The target is a Flavobacterium outer membrane protein with a beta-barrel domain.

Target sequence: MKKIILTALAVCAFGFTNAQSHQKGDMQVNIMGGLLMGSATSQGDAAGSPKEKFSATGAQFGANFQYGLAESFSAGIGLEVGTAILSPKDNTYNSTSTDISTFKFNVSGRYYFLNKEKFNIYAGPSIGYTSGKDTSSAVLGSISSTTKYSGLNFGVNAGCNYFFNDHVGIIVNLGYEGNGLKSTTSEAGYPDETGKSAVSGVKVMGGLALKF

Starting antibody Fv, numbered sequentially along each chain: VH: EVKLHQSGAELVNPGASVKISCKAPGYDIRGDYIEWVKQRPGHGLEWIGEIRPRSGNTNYNEKFKDKATFTADTSSNTAYMQLSSLTSDDSAVYYCAKEGFVYWGQGTTVTVSS VL: DIELTQSPSSMYASLGERVTITCKASQDVDDLLNWFQQKPGKSPKTLIYHADKLLDGVPSRFSGSGSGQDYSLIISSLEFEDMGIYYCLQQDKYPRTFGGGTKLELK

In silico complex, binder last:
């Protein structure tokens, strides 16, 4: 009986020392794709400009690097490329959508609520920078013009990792992302036009987790 | 202050169509909504609808959806409203305005003979 | 449709008097309410946009206030050229709608 109890305690002790998929000093590269669904508003800077309202959908692909700062924490950086499609939300007839190519940079933190041998569950914030571009030369007979977007993004994220072995796993991330953007529309022979846009929504990302 | 310039007064028969122009000398209309408004005694001011020339986006008041058609020619910096199947109820002063109603045209009087 | 109810429908006021015209919306219009003036035989002239923003070139005696459903146009000291009809307009919801007007006349 004593040998069985001591063996069980030893297994539990060794299990606890090796029962975490996230550890201090871990380096994890995530390659993810996903969708953003939400809403947007846009308002020009000119006097009297109305606030225009949109539904927003987007597809994103990117990479994220996380470094384990502590047993329950990591911090990281991420890059994403993708699209955002802004569709008029109100009862408008014969209206067209706006397509925006996006590039995003972020820094993020993750707190690991559950941290088991093969899987973990985390949550944390992110903040970063969004850059975007729309060219209306392909939209409804507009003469070649370019609208550029830039500004801060922020998010609240939760997700999980499941590891097949010590190095390879899958990741799913669910979040809410907000983007506060300035817009500048440029066209040859004309002064620039400026405005503001806000794009926010639910973001679902999934992909490959690579731990080193 | 730059004003929008509208085409001149129209006297037309019932059942005909009329096309009103709205030009913005010195202003670029491509990025703004151009608004169309009807004014007659006893009925106040009524919003007909709007067009954004750069995108071609339009919004129509449901009351005018089968009456009015908006177009724009960005190369001439001109917006147009066509009114079809005219009746005496269409006799009014019609205004164009830039988005936000900051700049107004001088108005175009349409008179449908009885 | 959003109904805009202006009060009063008409009024007489003396030169130098403070004049207040109100506009009540049937729903919240998110401060997207404009004021304009129209004189007989003339096109409209915008005074205030987005509830309280004075358009450049409009005399400083004009001001706007309010939020939500209740908005006011104020003329701090009435001048002779201020005679005419004043309208409110909302541009938050479709269709865009106008108030019935307030006719301002000198005593």

All structures and binding effects here are computed predictions, not measurements.

## Trial 1

Problem: Is the heavy E99L variant predicted to retain less affinity than the parent sequence?

Solution: No, it retains about the same. In CDR-H3, E99 only grazes target G48, while leucine rests against target A46. This small hydrophobic contact brings no clear gain, and the parent stays.

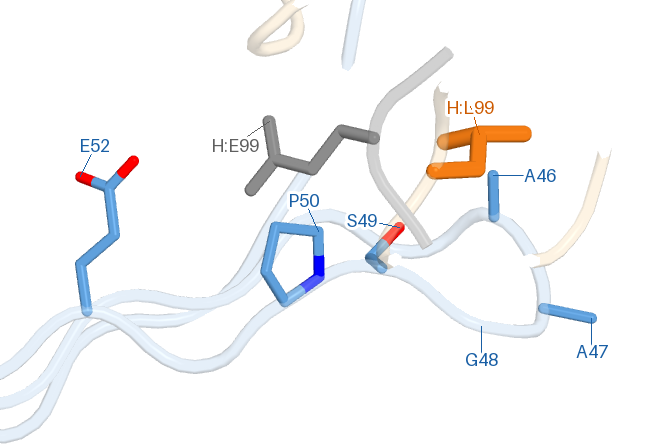
Heavy E99L near target A46 and G48, with the old side chain gray, the new one orange and target residues blue. Throughout, dashed lines are the polar contacts of just the one model drawn; only those that persist from model to model count as bonds in the text.

## Trial 2

Problem: Does modelled binding survive heavy Y33F and S55N intact?

Solution: Yes, and it improves, so both carry forward. Either aromatic ring at CDR-H1 position 33 just brushes target E52, and neither residue at CDR-H2 position 55 holds a steady contact. Light Q91 newly packs against target P50, but the substituted residues' own contacts do not explain the gain.

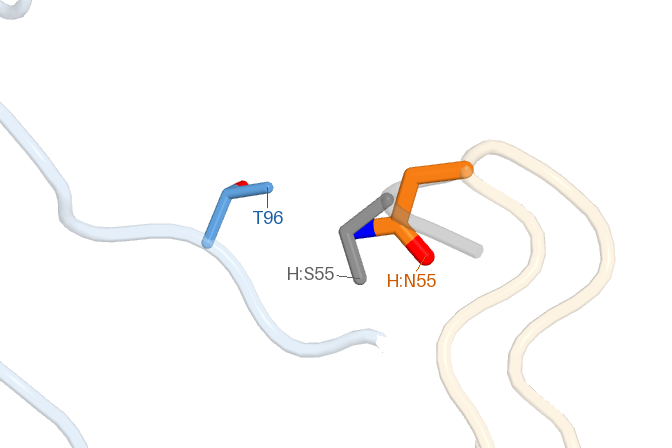
Heavy S55N with target T96.

## Trial 3

Problem: Assess whether heavy N57D and G100E with light Y94R damage predicted binding.

Solution: They do, severely, and are dropped. In the parent, heavy N57 skims target N94 to T96, heavy G100 lies by target G48 and P50, and light Y94 packs against target D90 and N91. The variant has no reliable placement, so blame cannot be divided among the new charges.

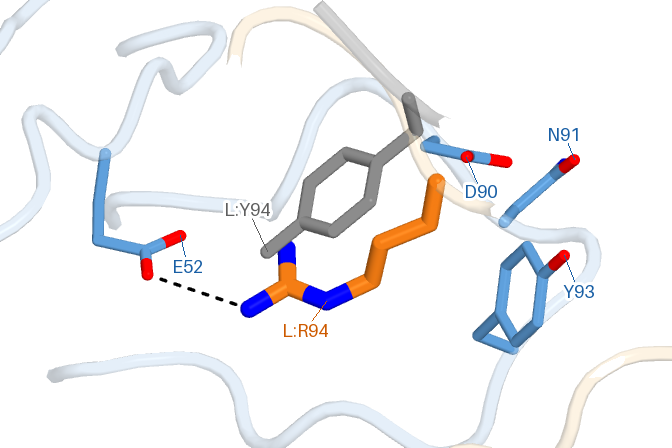
Light Y94R with target E52, D90, N91 and Y93.

## Trial 4

Problem: With heavy F33H and light L32E and Y49R, is expected affinity lower than the parent's?

Solution: Yes, far lower, and the parent stays. Heavy F33 grazes target E52, light L32 leans on target K51, and light framework Y49 covers target A47 and G48. No dependable complex emerges. Arginine may suit that small, nonpolar patch poorly, but it is not tested alone.

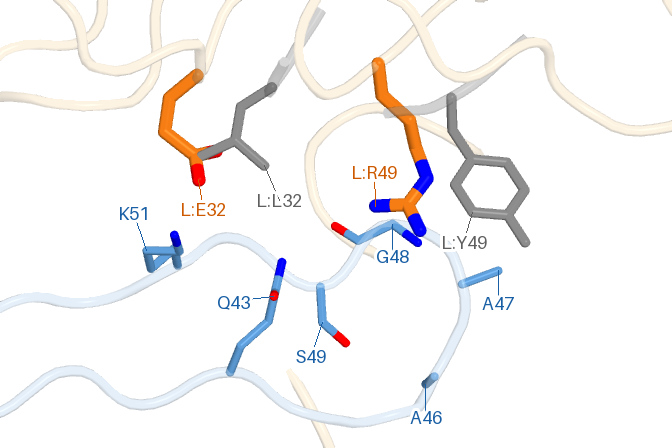
Light Y49R and L32E with target A47, G48 and K51.

## Trial 5

Problem: Does predicted binding survive heavy V102I and light Q91N intact?

Solution: Yes, essentially intact, and the parent is kept. In CDR-H3, isoleucine packs against target G48 where valine met target A47. In CDR-L3, the shorter asparagine gives up glutamine's hydrogen bond to the target G48 backbone and its packing on P50, at no evident net cost.

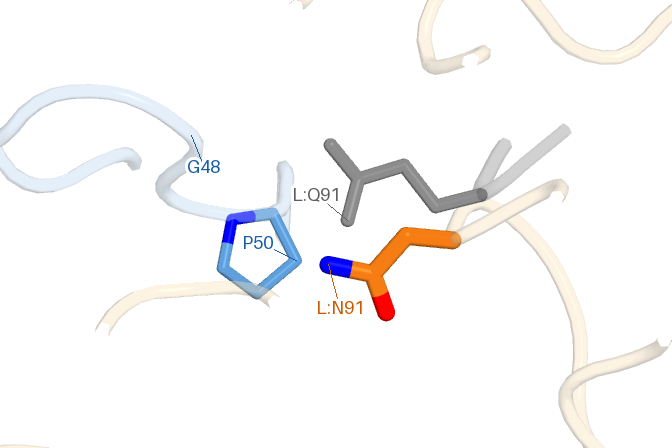
Light Q91N with target G48 and P50.

## Trial 6

Problem: Assess whether light D30S, H50F and L55E damage modelled binding.

Solution: They do, heavily, and are discarded. Light D30 forms a salt bridge with target K51, light H50 hydrogen-bonds to the target backbone at G48 and S49, and light L55 grazes target A47. Phenylalanine's ring cannot make such hydrogen bonds, a possible cause, though the variant's placement is too uncertain to tell.

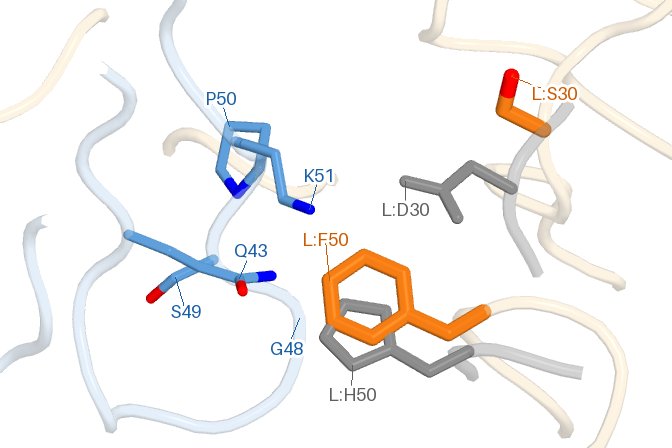
Light H50F and D30S with target G48, S49 and K51.

## Trial 7

Problem: Is the heavy N57D variant expected to retain less affinity than the parent?

Solution: No, it holds more and becomes the parent sequence. Asparagine only skims this target loop. Aspartate packs against target S95 and T96 and hydrogen-bonds to T96's side chain and backbone, while heavy K65 reaches target Y93. A carboxylate probably accepts these bonds better, and N57D alone cannot explain trial 3.

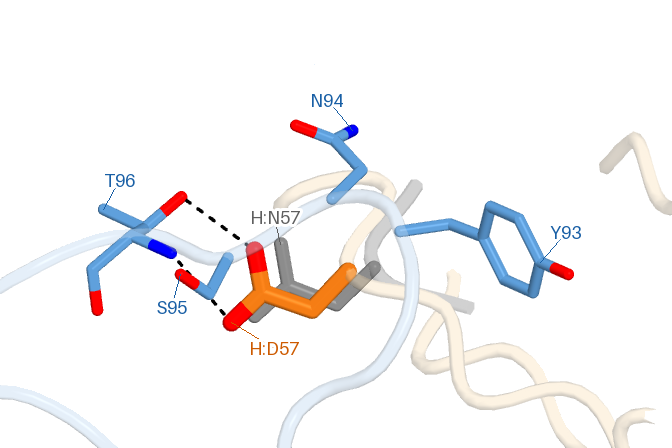
Heavy N57D with target Y93, N94, S95 and T96.

## Trial 8

Problem: Does computed binding survive heavy N59D and light R96E intact?

Solution: No, it weakens sharply, and both are dropped. In CDR-H2, N59 packs against and hydrogen-bonds to target N91, whereas aspartate only brushes target T92 and Y93. Light position 96 loses its faint touch on target P50. Heavy D57 also loses contacts with target S95 and T96, perhaps because the added negative charge unsettles this region.

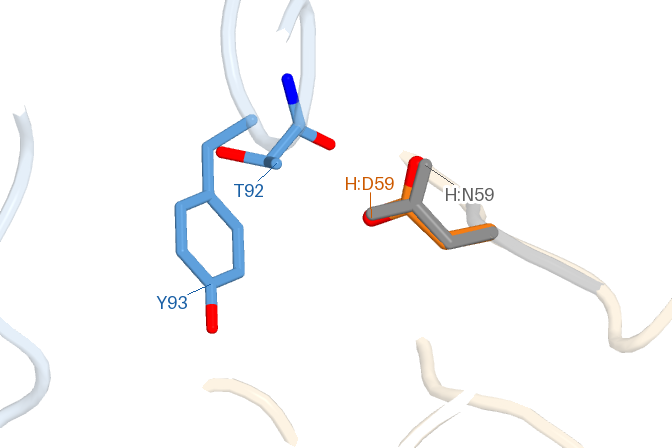
Heavy N59D with target T92 and Y93, the old binder overlaid on the new pose.

## Trial 9

Problem: Assess whether heavy D28T with light D30G and L32E damages predicted binding.

Solution: It doesn't; binding improves, and all three carry forward. Heavy T28 keeps the packing on target Y190, and light G30 gives up the salt bridge to target K51. In CDR-L1, where L32 makes only glancing contact, glutamate packs against target P50 and hydrogen-bonds to Q43 and the K51 backbone. Light H50 also bonds to target Q43. This polar network plausibly outweighs the lost bridge, though no substitution is isolated.

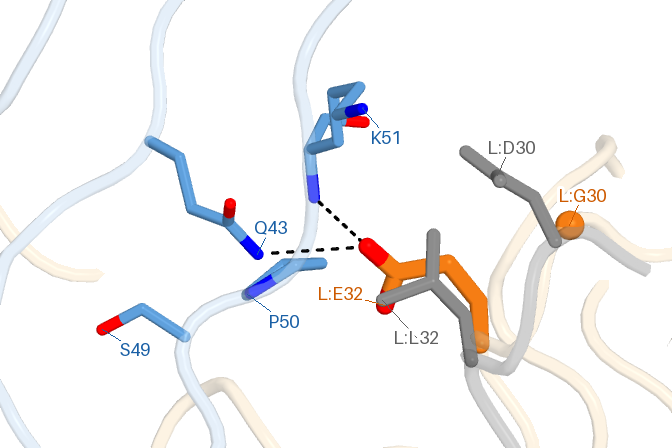
Light L32E and D30G with target Q43, P50 and K51.

## Trial 10

Problem: With heavy K98R and light H50Y, is predicted affinity lower than the parent's?

Solution: Yes, it is lower, so the parent stays. In CDR-L2, tyrosine preserves histidine's hydrogen bonds to target Q43 and S49, while heavy position 98 loses a faint touch on target A46. The cost may lie elsewhere: CDR-H1 rearranges, and heavy R30 loses its salt bridge to target E187.

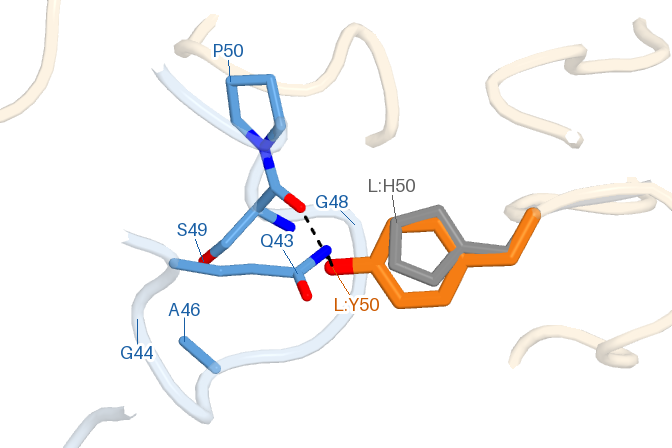
Light H50Y with target Q43, G48 and S49.

## Trial 11

Problem: Does modelled binding survive heavy R52H intact?

Solution: No, it weakens, and arginine stays. In CDR-H2, R52 forms a salt bridge with target E52. Histidine, shorter and mostly neutral, makes no steady contact, so reach and charge probably matter. The bridge from heavy R30 to target E187 also disappears.

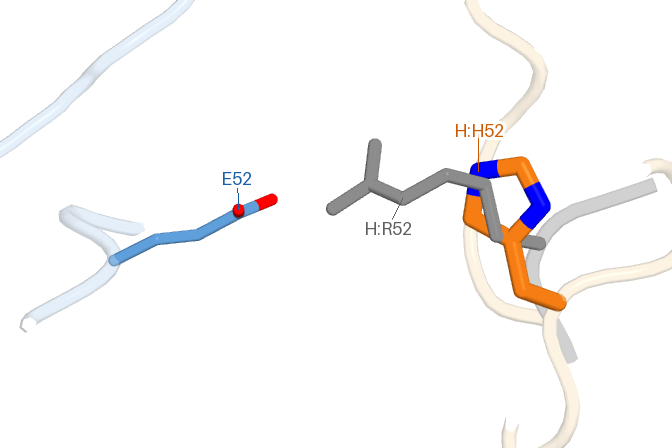
Heavy R52H with target E52.

## Trial 12

Problem: Assess whether heavy R52E and light Y94I damage predicted binding.

Solution: They do; binding suffers greatly, and neither is kept. Light I94 packs against target D90 as tyrosine does, but heavy position 52 now presents a negative charge to target E52. The binder shifts, and heavy R30 loses target E187. Repulsion replacing a salt bridge is the likelier cause.

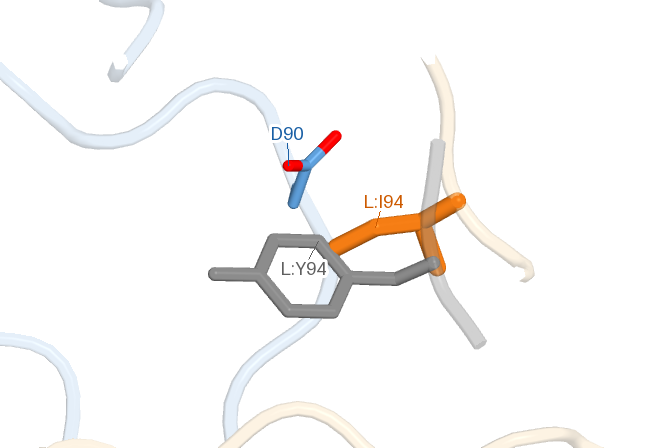
Light Y94I with target D90.

## Trial 13

Problem: With heavy T28P and F33Y, is expected affinity lower than the parent's?

Solution: No, it is about the same, and the parent stands. Proline packs against target Y190 as threonine does, and the restored tyrosine only grazes target E52 and S95. Both CDR-H1 positions appear to have some latitude.

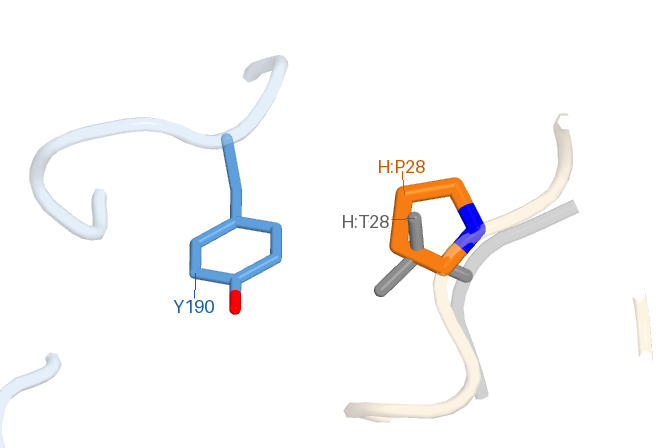
Heavy T28P with target Y190.

## Trial 14

Problem: Does computed binding survive heavy R52I with light E32L and Q91D intact?

Solution: No, it falls steeply, and all are discarded. They replace the side chains that bridge to target E52 and hydrogen-bond to target Q43, K51 and G48. No trustworthy pose results, plausibly because isoleucine and leucine cannot supply those polar interactions.

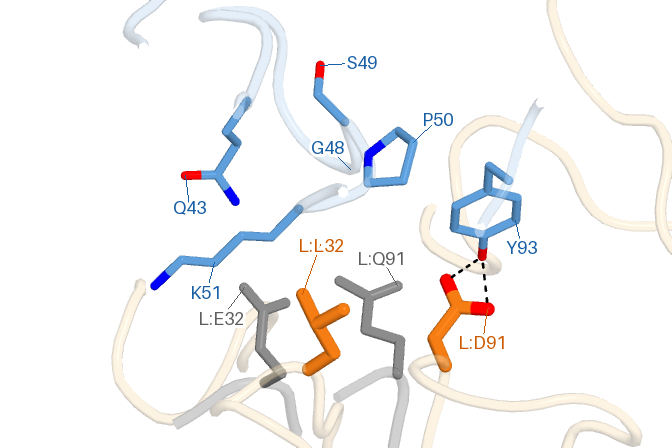
Light E32L and Q91D with target Q43, G48, P50 and K51.

## Trial 15

Problem: Assess whether heavy R52F and G56S damage predicted binding.

Solution: They do; binding suffers, and the parent stays. Phenylalanine makes no lasting contact where arginine pairs with target E52. Heavy S56 gains a backbone hydrogen bond to target N94, which glycine only brushes, and light R96 takes up a salt bridge with target E52. Apparently these do not replace heavy R52.

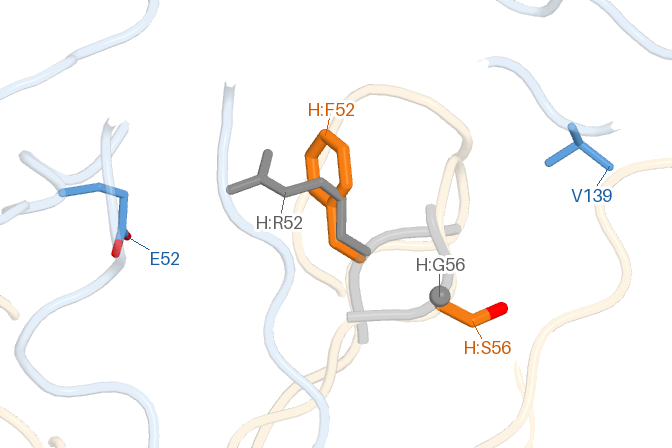
Heavy G56S and R52F with target E52 and V139.

## Trial 16

Problem: With heavy D57S and K98Y and light D92Y, is modelled affinity lower than the parent's?

Solution: Yes, much lower, and none is kept. Heavy position 57 loses its hydrogen bonds to target T96, heavy position 98 its slight touch on target A46, and light position 92 its salt bridge and backbone bond to target K53. The binder shifts, probably because it loses the anchoring aspartates.

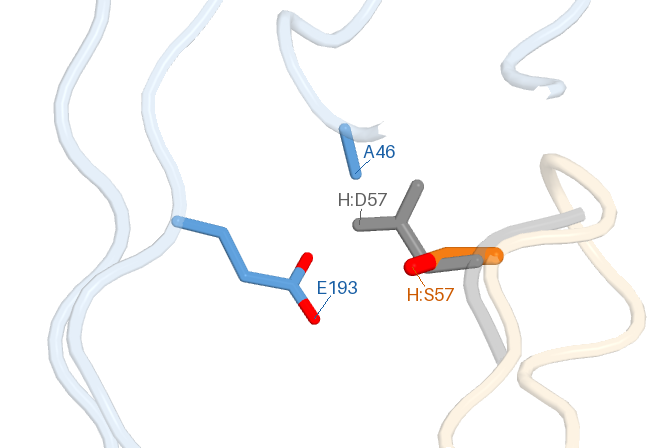
Heavy D57S with target A46 and E193, the old binder overlaid on the new pose.

## Trial 17

Problem: Does predicted binding survive heavy T58I intact?

Solution: Yes, intact, and the parent remains. This CDR-H2 residue bonds backbone to backbone with target N94, which likely explains the tolerance. Isoleucine keeps that bond and adds packing and backbone bonding with target Y93, without clear benefit.

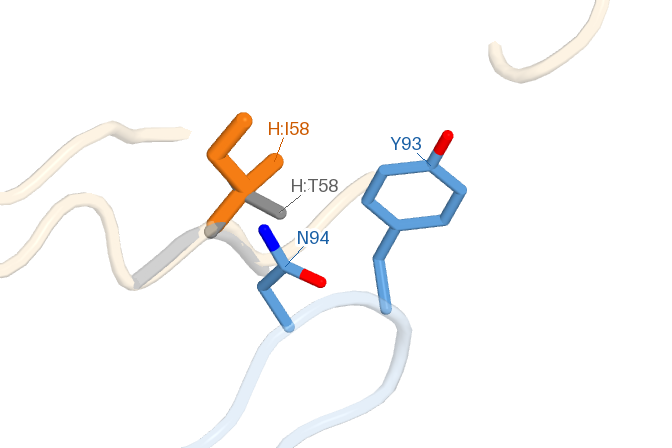
Heavy T58I with target Y93 and N94.

## What this target wants

The best design comes from trial 9 and carries heavy D28T, Y33F, S55N and N57D with light D30G and L32E. It is predicted to bind far better than the start, with a confidently modelled interface.

Final sequence: VH: EVKLHQSGAELVNPGASVKISCKAPGYTIRGDFIEWVKQRPGHGLEWIGEIRPRNGDTNYNEKFKDKATFTADTSSNTAYMQLSSLTSDDSAVYYCAKEGFVYWGQGTTVTVSS VL: DIELTQSPSSMYASLGERVTITCKASQDVGDELNWFQQKPGKSPKTLIYHADKLLDGVPSRFSGSGSGQDYSLIISSLEFEDMGIYYCLQQDKYPRTFGGGTKLELK

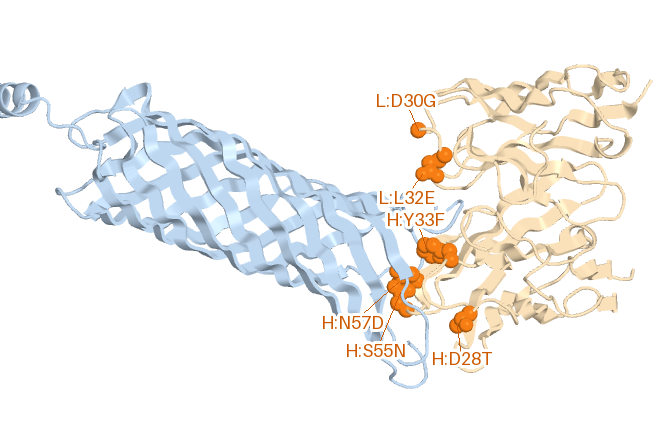
The final complex, target pale blue and binder pale orange, with side chains that differ from the start as orange spheres.

The predictions favor long, positive side chains facing the target's glutamates: heavy R52 for target E52, and heavy R30 and R54, never varied here, for target E187 and E193. They favor aspartate at heavy 57 to hydrogen-bond with target T96, the best-isolated gain.

Evidence for the light chain comes from combined substitutions. It favors hydrogen-bonding side chains, light E32 and H50, along target Q43 to K51, an acid at light 92 for target K53, and tyrosine at light 49 over target A47 and G48.

Heavy 28, 58 and 99 appear tolerant, but extra hydrophobic contact there brings no clear predicted gain. The predictions argue against replacing heavy R52, especially with an acid, against removing the aspartates at heavy 57 and light 92 together, and against pairing new acids at heavy 59 and light 96.